User: The target is Enhancer of rudimentary homolog, from Spirotrichea.

Target sequence: MSATASTHTVVLLQFTEDENSRTYLDFDSINDALDGICQIYEQKLKVVNQDAQAITYDLCDLINYLDSIRDLSCLTYNDIQKTYIPHGRDWVKSKIYMSLKKQAK

Starting nanobody, numbered sequentially along the chain: QVQLQESGGGLVQAGGSLRLSCAASGSVSNLNVMGWYRQAPGKQRELVAVISGLLPFYADSVKGRFTISRDNAKNTVYLQMDSLRPEDTAVYYCNARESLFSPEEYWGQGTQVTVSS

Structure prediction before any mutation:
Amino acid sequence: MSATASTHTVVLLQFTEDENSRTYLDFDSINDALDGICQIYEQKLKVVNQDAQAITYDLCDLINYLDSIRDLSCLTYNDIQKTYIPHGRDWVKSKIYMSLKKQAK
Amino acid sequence: QVQLQESGGGLVQAGGSLRLSCAASGSVSNLNVMGWYRQAPGKQRELVAVISGLLPFYADSVKGRFTISRDNAKNTVYLQMDSLRPEDTAVYYCNARESLFSPEEYWGQGTQVTVSS
């Protein structure tokens, strides 16, 4: 095995209607990007609730948080066509759900 | 290598309670996601509950009756099962991974839960 195929993934975000809330993150793989999106929510909870020992939150709250983001897009690199394929928040939610349920597609 | 060992299964009457435990051993330092799946005879294995960091997720069929929790100092995940019904009868399997989208995951050998009417 001479090369490891990686799927460079760019996450484009606009957290609120304010255009100044726009940002991006990039990752070496789709899985890293999806984990990164989940970590954004976890870090938000830690800032709001600095006593993490008393906090109970539901993964359904993560799904609802993703819906509260003004814009969320993932661009995954297709090495065959040398272009990025866009995915919206429903794709992200589907990936989370599939991972939780262990459903192969 | 990670090994998962479930315990706490058994026979219980409908309406009763059981608490399952799953202890992880081996190279356990980064298991952020742990959970429970179950398989009844002749059916596919299905999600019961998963906890990722502090974020629990429940299958609709068990919401309000089951509670997942973890003790990170003991590398142990628990499933408190209340208001048990005969349809909860299954082998319950523990699952663990480093993150929600990690390709590598670990399974226990399962513990039988039987709910009689």
């Amino acid at each position: 095995m001479s090369a490891t195929a990686s799927t460079h993934t760019v996450v484009l975000l606009q957290f609120t209607e304010d255009e100044n809330s726009r940002t991006y993150l990039d990752f070496d793989s789709i899985n890293d990007a999806l984990d990164g999106i989940c970590q954004i929510y976890e870090q938000k909870l830690k800032v709001v609730n600095q006593d993490a020992q008393a906090i109970t939150y539901d993964l359904c709250d993560l799904i609802n948080y993703l819906d509260s983001i003004r814009d969320l897009s993932c661009l995954t690199y297709n090495d065959i066509q040398k272009t990025y394929i866009p995915h919206g928040r429903d794709w992200v939610k589907s990936k989370i759900y599939m991972s939780l349920k262990k459903q192969a597609k | 290598q990670v090994q998962l060992q479930e315990s706490g299964g058994g026979l219980v009457q409908a309406g009763g309670s059981l608490r399952l435990s799953c202890a992880a051993s081996g190279s356990v330092s980064n298991l952020n996601v742990m959970g429970w799946y179950r398989q009844a005879p002749g059916k596919q294995r299905e999600l019961v509950a998963v906890i990722s960091g502090l974020l629990p997720f429940y299958a609709d069929s068990v919401k309000g009756r089951f509670t997942i929790s973890r003790d990170n100092a003991k590398n142990t995940v628990y499933l408190q099962m209340d208001s048990l019904r005969p349809e909860d009868t299954a082998v319950y399997y523990c699952n663990a991974r480093e993150s929600l989208f990690s390709p590598e995951e670990y399974w226990g050998q399962g513990t039988q839960v039987t709910v009689s009417s």

Reply: The structures and binding effects that follow are a model's predictions, presumably sensible estimates but never measured.

User: What does P56L do in CDR2?

Reply: It ranks higher and becomes the reference. Binder Pro56 rests against target Tyr57 and shares a backbone hydrogen bond with target Leu59. Leucine instead touches target Thr56 and bonds to the Tyr57 backbone, while binder Leu54 gains contacts. Unlike proline, leucine has a backbone NH, which may help it pair with this target strand.

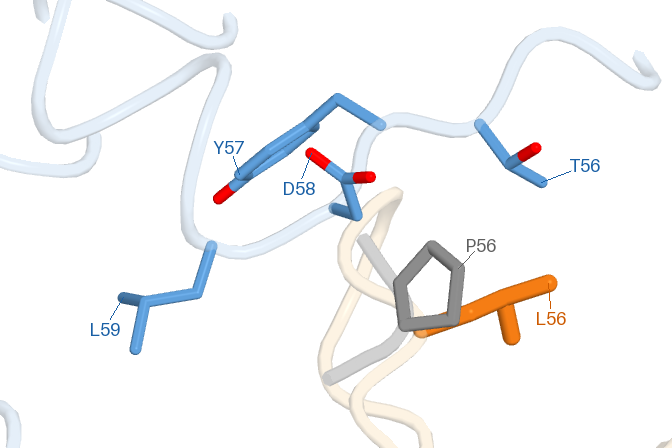
P56L beside target Thr56, Tyr57 and Leu59, with the old side chain gray, the new one orange and target residues blue. These views use one predicted model apiece and draw its polar contacts as dashes; the text goes by what most predictions agree on, which may be fewer bonds.

User: And L55R, next door?

Reply: This design ranks lower. Binder Leu55 lies against target Tyr57, Asp58 and Leu100. Arginine keeps only Tyr57 of these, adding salt bridges to target Asp35 and Glu42. Those apparently fail to repay the lost packing and the hydrogen bond that binder Ser99 no longer makes to Asp35.

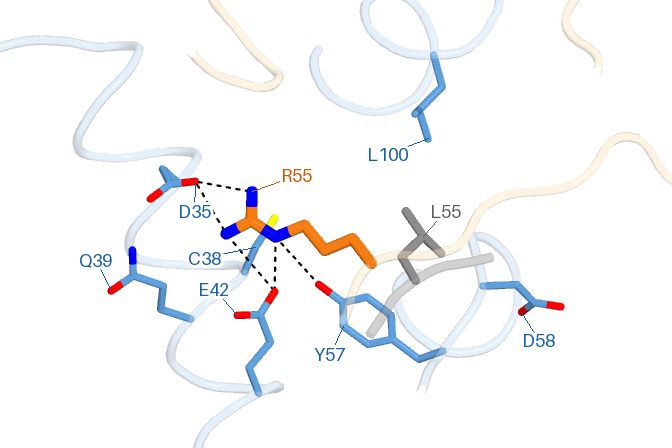
L55R with target Asp35, Glu42, Tyr57 and Leu100.

User: What about L56A?

Reply: Alanine ranks lower. It preserves the contacts with target Thr56 and Tyr57, but binder Tyr37 and Val50 lose hold of target Leu100. A larger side chain may steady the wider interface.

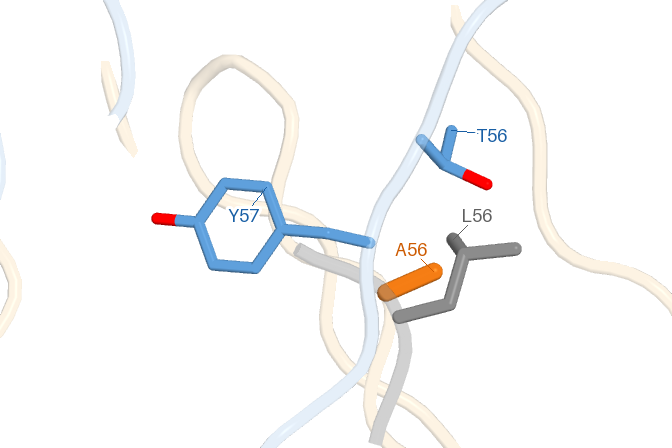
L56A beside target Thr56 and Tyr57.

User: How does E105D fare in CDR3?

Reply: It ranks about the same. The shorter acid still forms a salt bridge with target Lys102, so length seems to matter little.

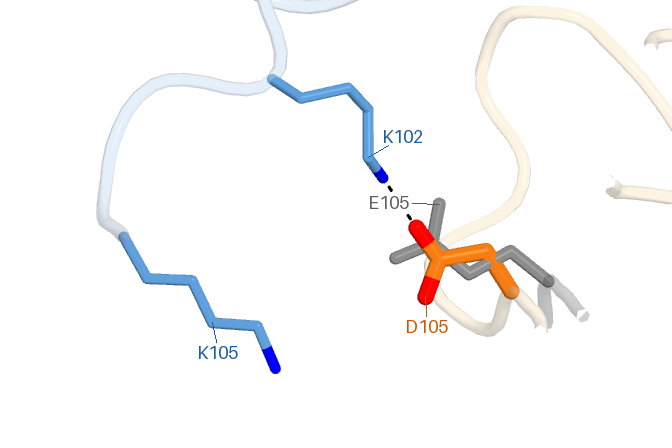
E105D with target Lys102 and Lys105.

User: And R97V, in the same loop?

Reply: That ranks lower. Binder Arg97 hydrogen-bonds to target Ser99 and leans on target Lys102 despite their like charges. Valine cannot make those bonds and only grazes the lysine, although binder Asn95 gains a hydrogen bond to it.

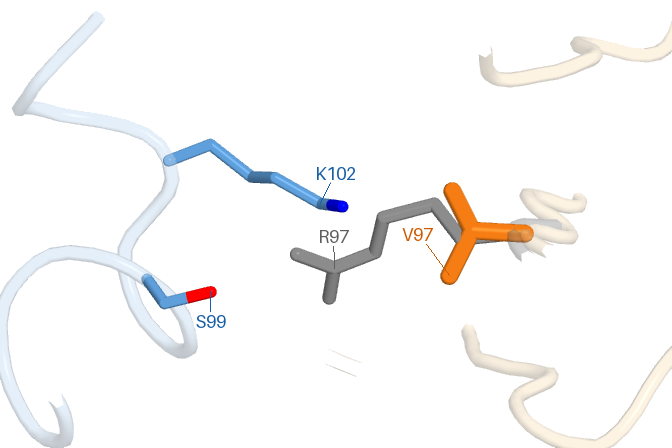
R97V near target Ser99 and Lys102.

User: What happens with L56H?

Reply: The ranking hardly moves. Histidine retains the packing against target Thr56 and the backbone bond to target Tyr57. Alanine does too, so bulk may be what histidine and leucine usefully share.

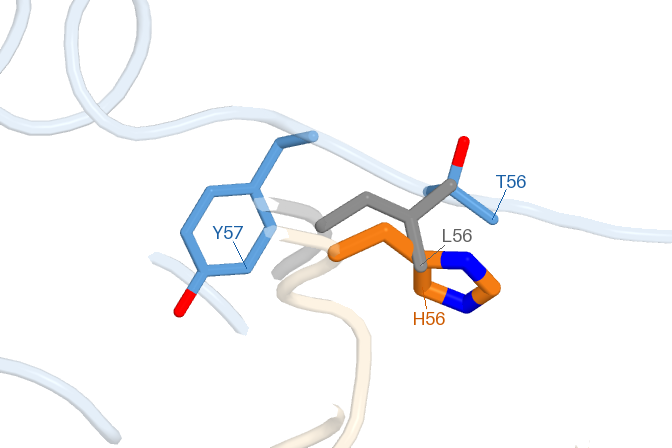
L56H next to target Thr56 and Tyr57.

User: What about P103V in CDR3?

Reply: It ranks about level with the reference. Both proline and valine merely brush target Asn31.

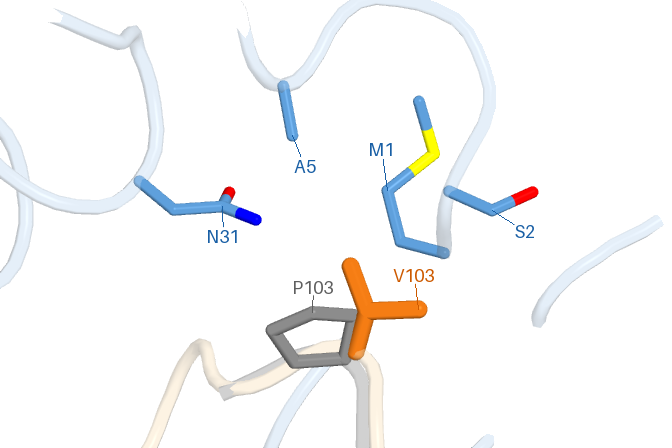
P103V with target Met1, Ser2, Ala5 and Asn31.

User: And a polar residue there, P103N?

Reply: Again the rank is essentially unchanged. Asparagine hardly reaches target Asn31 either, suggesting that this position is peripheral.

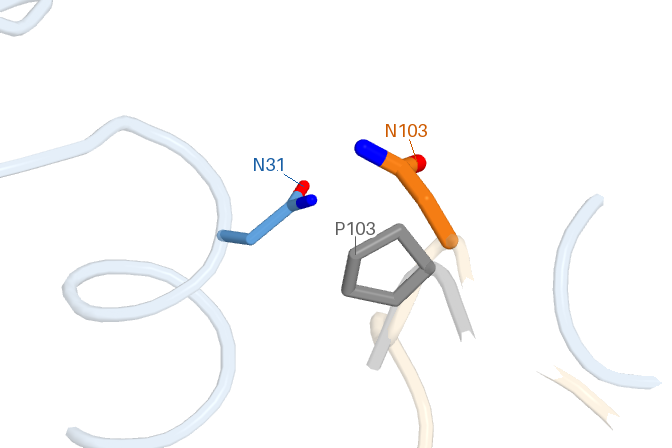
P103N near target Asn31.

User: What does V50D do in CDR2?

Reply: It ranks far lower. Binder Val50 sits against target Leu100, whereas aspartate finds no lasting partner. The binder shifts, and its Tyr37 loses a hydrogen bond to that leucine's backbone. Placing a charge against a hydrophobic surface is the likely cost.

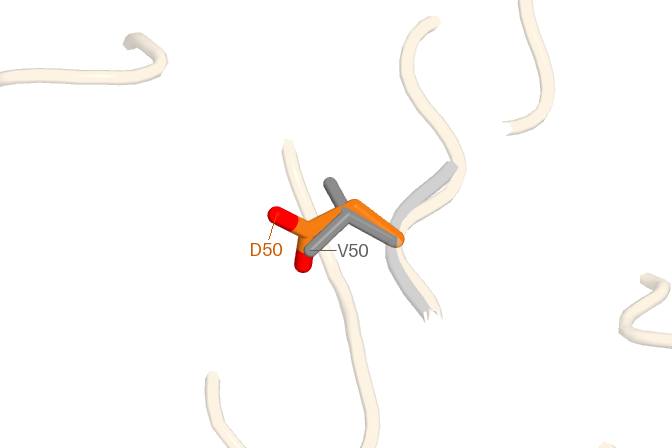
V50D, with the old binder superimposed on the new pose.

User: How about E105Q?

Reply: This mutation leaves the rank about where it was. Glutamine gives up the salt bridge but still touches target Lys102, so the charge pair looks dispensable.

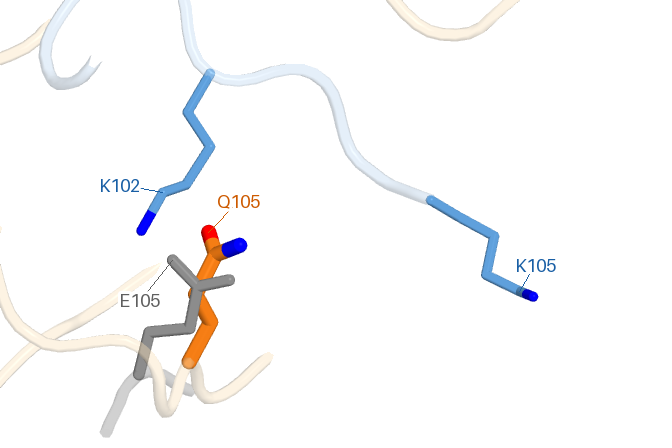
E105Q beside target Lys102 and Lys105.

User: And R97N?

Reply: It ranks roughly even with the reference. Like valine, asparagine loses the bonds to target Ser99 and scarcely meets target Lys102, to which binder Asn95 now bonds. Those losses alone therefore cannot explain valine's result. The site may prefer a polar residue or dislike branching near the backbone, but the contacts don't settle it.

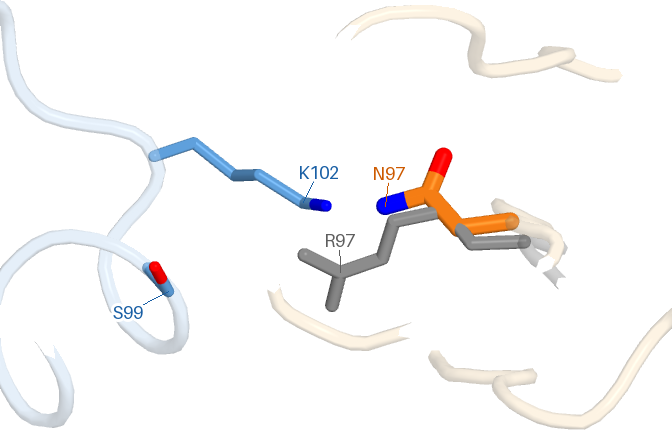
R97N with target Ser99 and Lys102.

User: What about L100S in the binder's CDR3?

Reply: Serine ranks lower. Binder Leu100 nestles against the target's own Leu100, and its backbone bonds to target Ser99. Serine only skims both, probably being too small and polar for this spot.

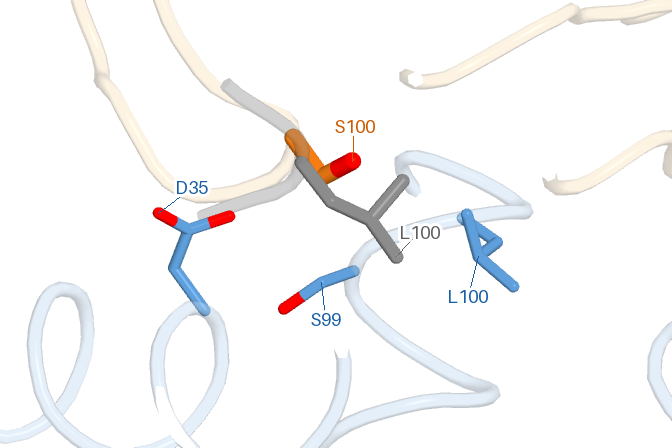
Binder mutation L100S with target Asp35, Ser99 and Leu100.

User: What comes of S52R in CDR2?

Reply: It ranks higher, so the reference is now S52R/P56L. Binder Ser52 hardly reaches target Glu42, while arginine forms salt bridges with target Asp35 and Glu42 and lies along Gln39. The pose shifts, taking binder Val50 off target Leu100 and pairing the backbones of binder Leu54 and target Ile55. Arginine at binder position 55 reaches the same acids, but here it replaces a nearly idle residue, which may explain the difference.

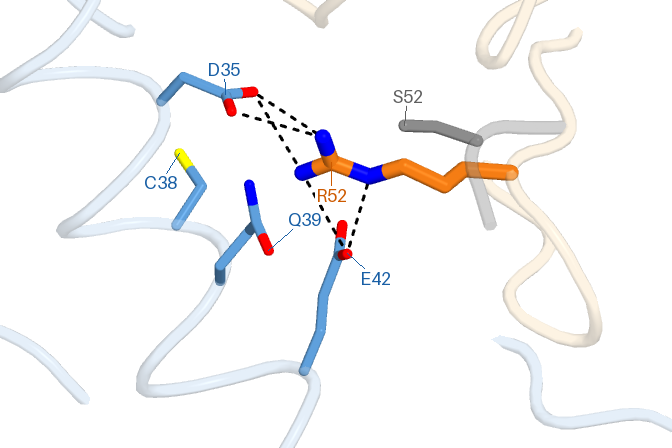
S52R with target Asp35, Gln39 and Glu42, the old binder overlaid on the new pose.

User: And F101H in CDR3?

Reply: The design ranks lower. Binder Phe101 covers a helical patch that includes target Leu34, Cys38, Ile96 and Leu100. Histidine adds hydrogen bonds to target Lys95 and Ser99, but leaves Cys38, Ile96 and Leu100 as the pose moves. Hydrophobic coverage seems worth more here than polar bonds.

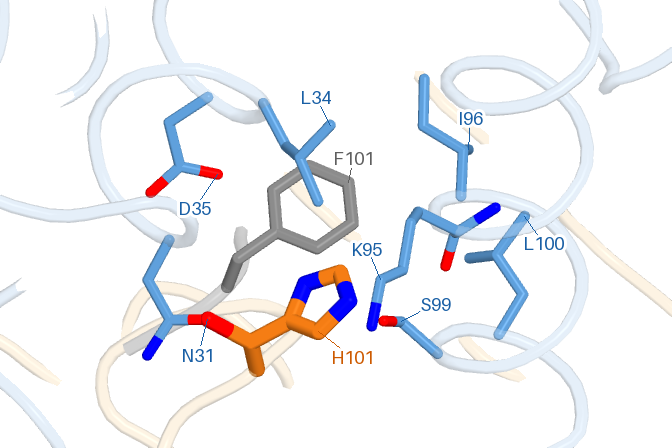
F101H among target Leu34, Lys95, Ile96, Ser99 and Leu100.

User: How does L54F fare in CDR2?

Reply: It ranks much lower. Binder Leu54 touches target Ile55 and shares a backbone hydrogen bond with it. Phenylalanine spreads over target Lys46, Ala54, Ile55 and Tyr57 but loses that bond, and binder Arg52 leaves target Gln39. The bulky ring may disturb the strand pairing.

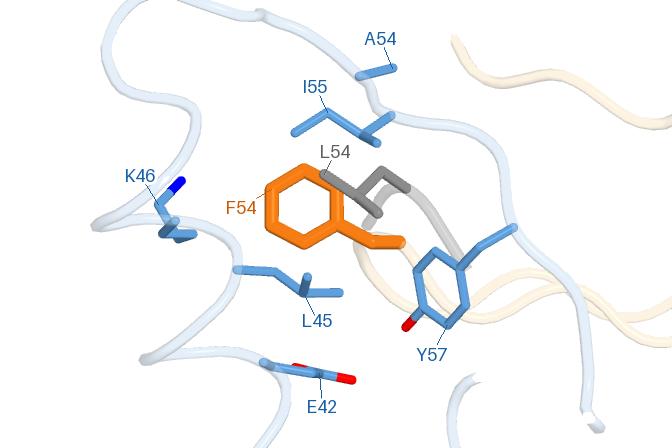
L54F with target Lys46, Ala54, Ile55 and Tyr57, the old binder overlaid on the new pose.

User: What about R52H?

Reply: Histidine ranks far lower. The salt bridges to target Asp35 and Glu42 vanish along with the Gln39 contact, leaving a faint touch on Glu42. Shorter and mostly uncharged, histidine presumably cannot span these acids.

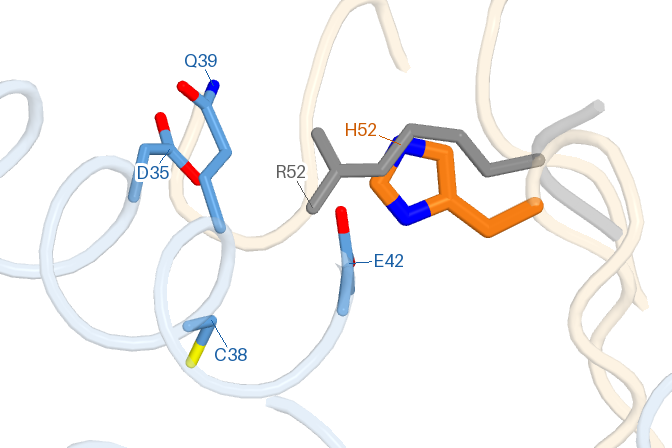
R52H near target Asp35, Gln39 and Glu42.

User: And F57L in CDR2?

Reply: This one ranks higher and joins the reference. Leucine keeps phenylalanine's contacts with target Tyr57, Asp58 and Leu59 but gives up target Leu100. In the binder's framework, Tyr37 and Arg45 gain hydrogen bonds to the backbones of target Leu100 and Lys102, respectively, and Leu47 meets target Leu59. The smaller side chain may let the framework settle closer.

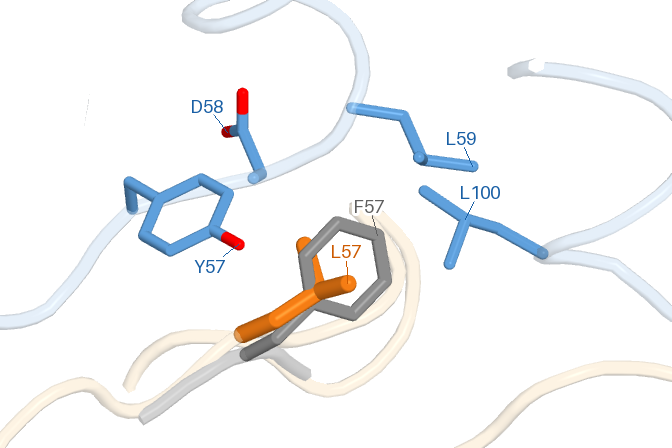
F57L with target Tyr57, Asp58, Leu59 and Leu100.

User: Which design is best overall?

Reply: S52R/P56L/F57L, which ranks far higher than the start and has a confidently predicted interface.

Its sequence: QVQLQESGGGLVQAGGSLRLSCAASGSVSNLNVMGWYRQAPGKQRELVAVIRGLLLLYADSVKGRFTISRDNAKNTVYLQMDSLRPEDTAVYYCNARESLFSPEEYWGQGTQVTVSS

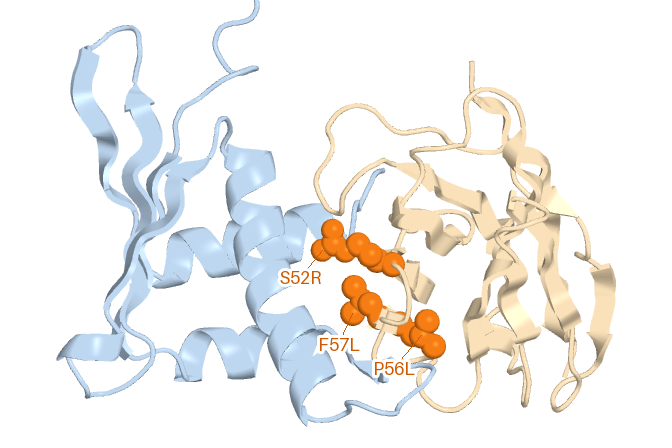
The final complex, with the target pale blue, the binder pale orange and the side chains of S52R/P56L/F57L as orange spheres.

User: So what does this target want from a binder?

Reply: The predictions favor a long, positive side chain at binder position 52, bridging target Asp35 and Glu42. They also favor backbone pairing between CDR2 and the target strand from Ile55 to Tyr57, with leucine over phenylalanine at binder positions 54 and 57, leucine over arginine at 55, and leucine or histidine over proline or alanine at 56.

In CDR3, they favor large hydrophobic residues, binder Leu100 and Phe101, against the target's helices, while framework Tyr37 and Arg45 hold the backbone near the target's C-terminus. Binder positions 103 and 105 tolerate the substitutions tried, and 97 accepts asparagine more readily than valine.

The changes to avoid for predicted binding are charged or polar replacements at hydrophobic contacts, as at binder positions 50, 55, 100 and 101, and extra bulk that costs CDR2 a backbone hydrogen bond.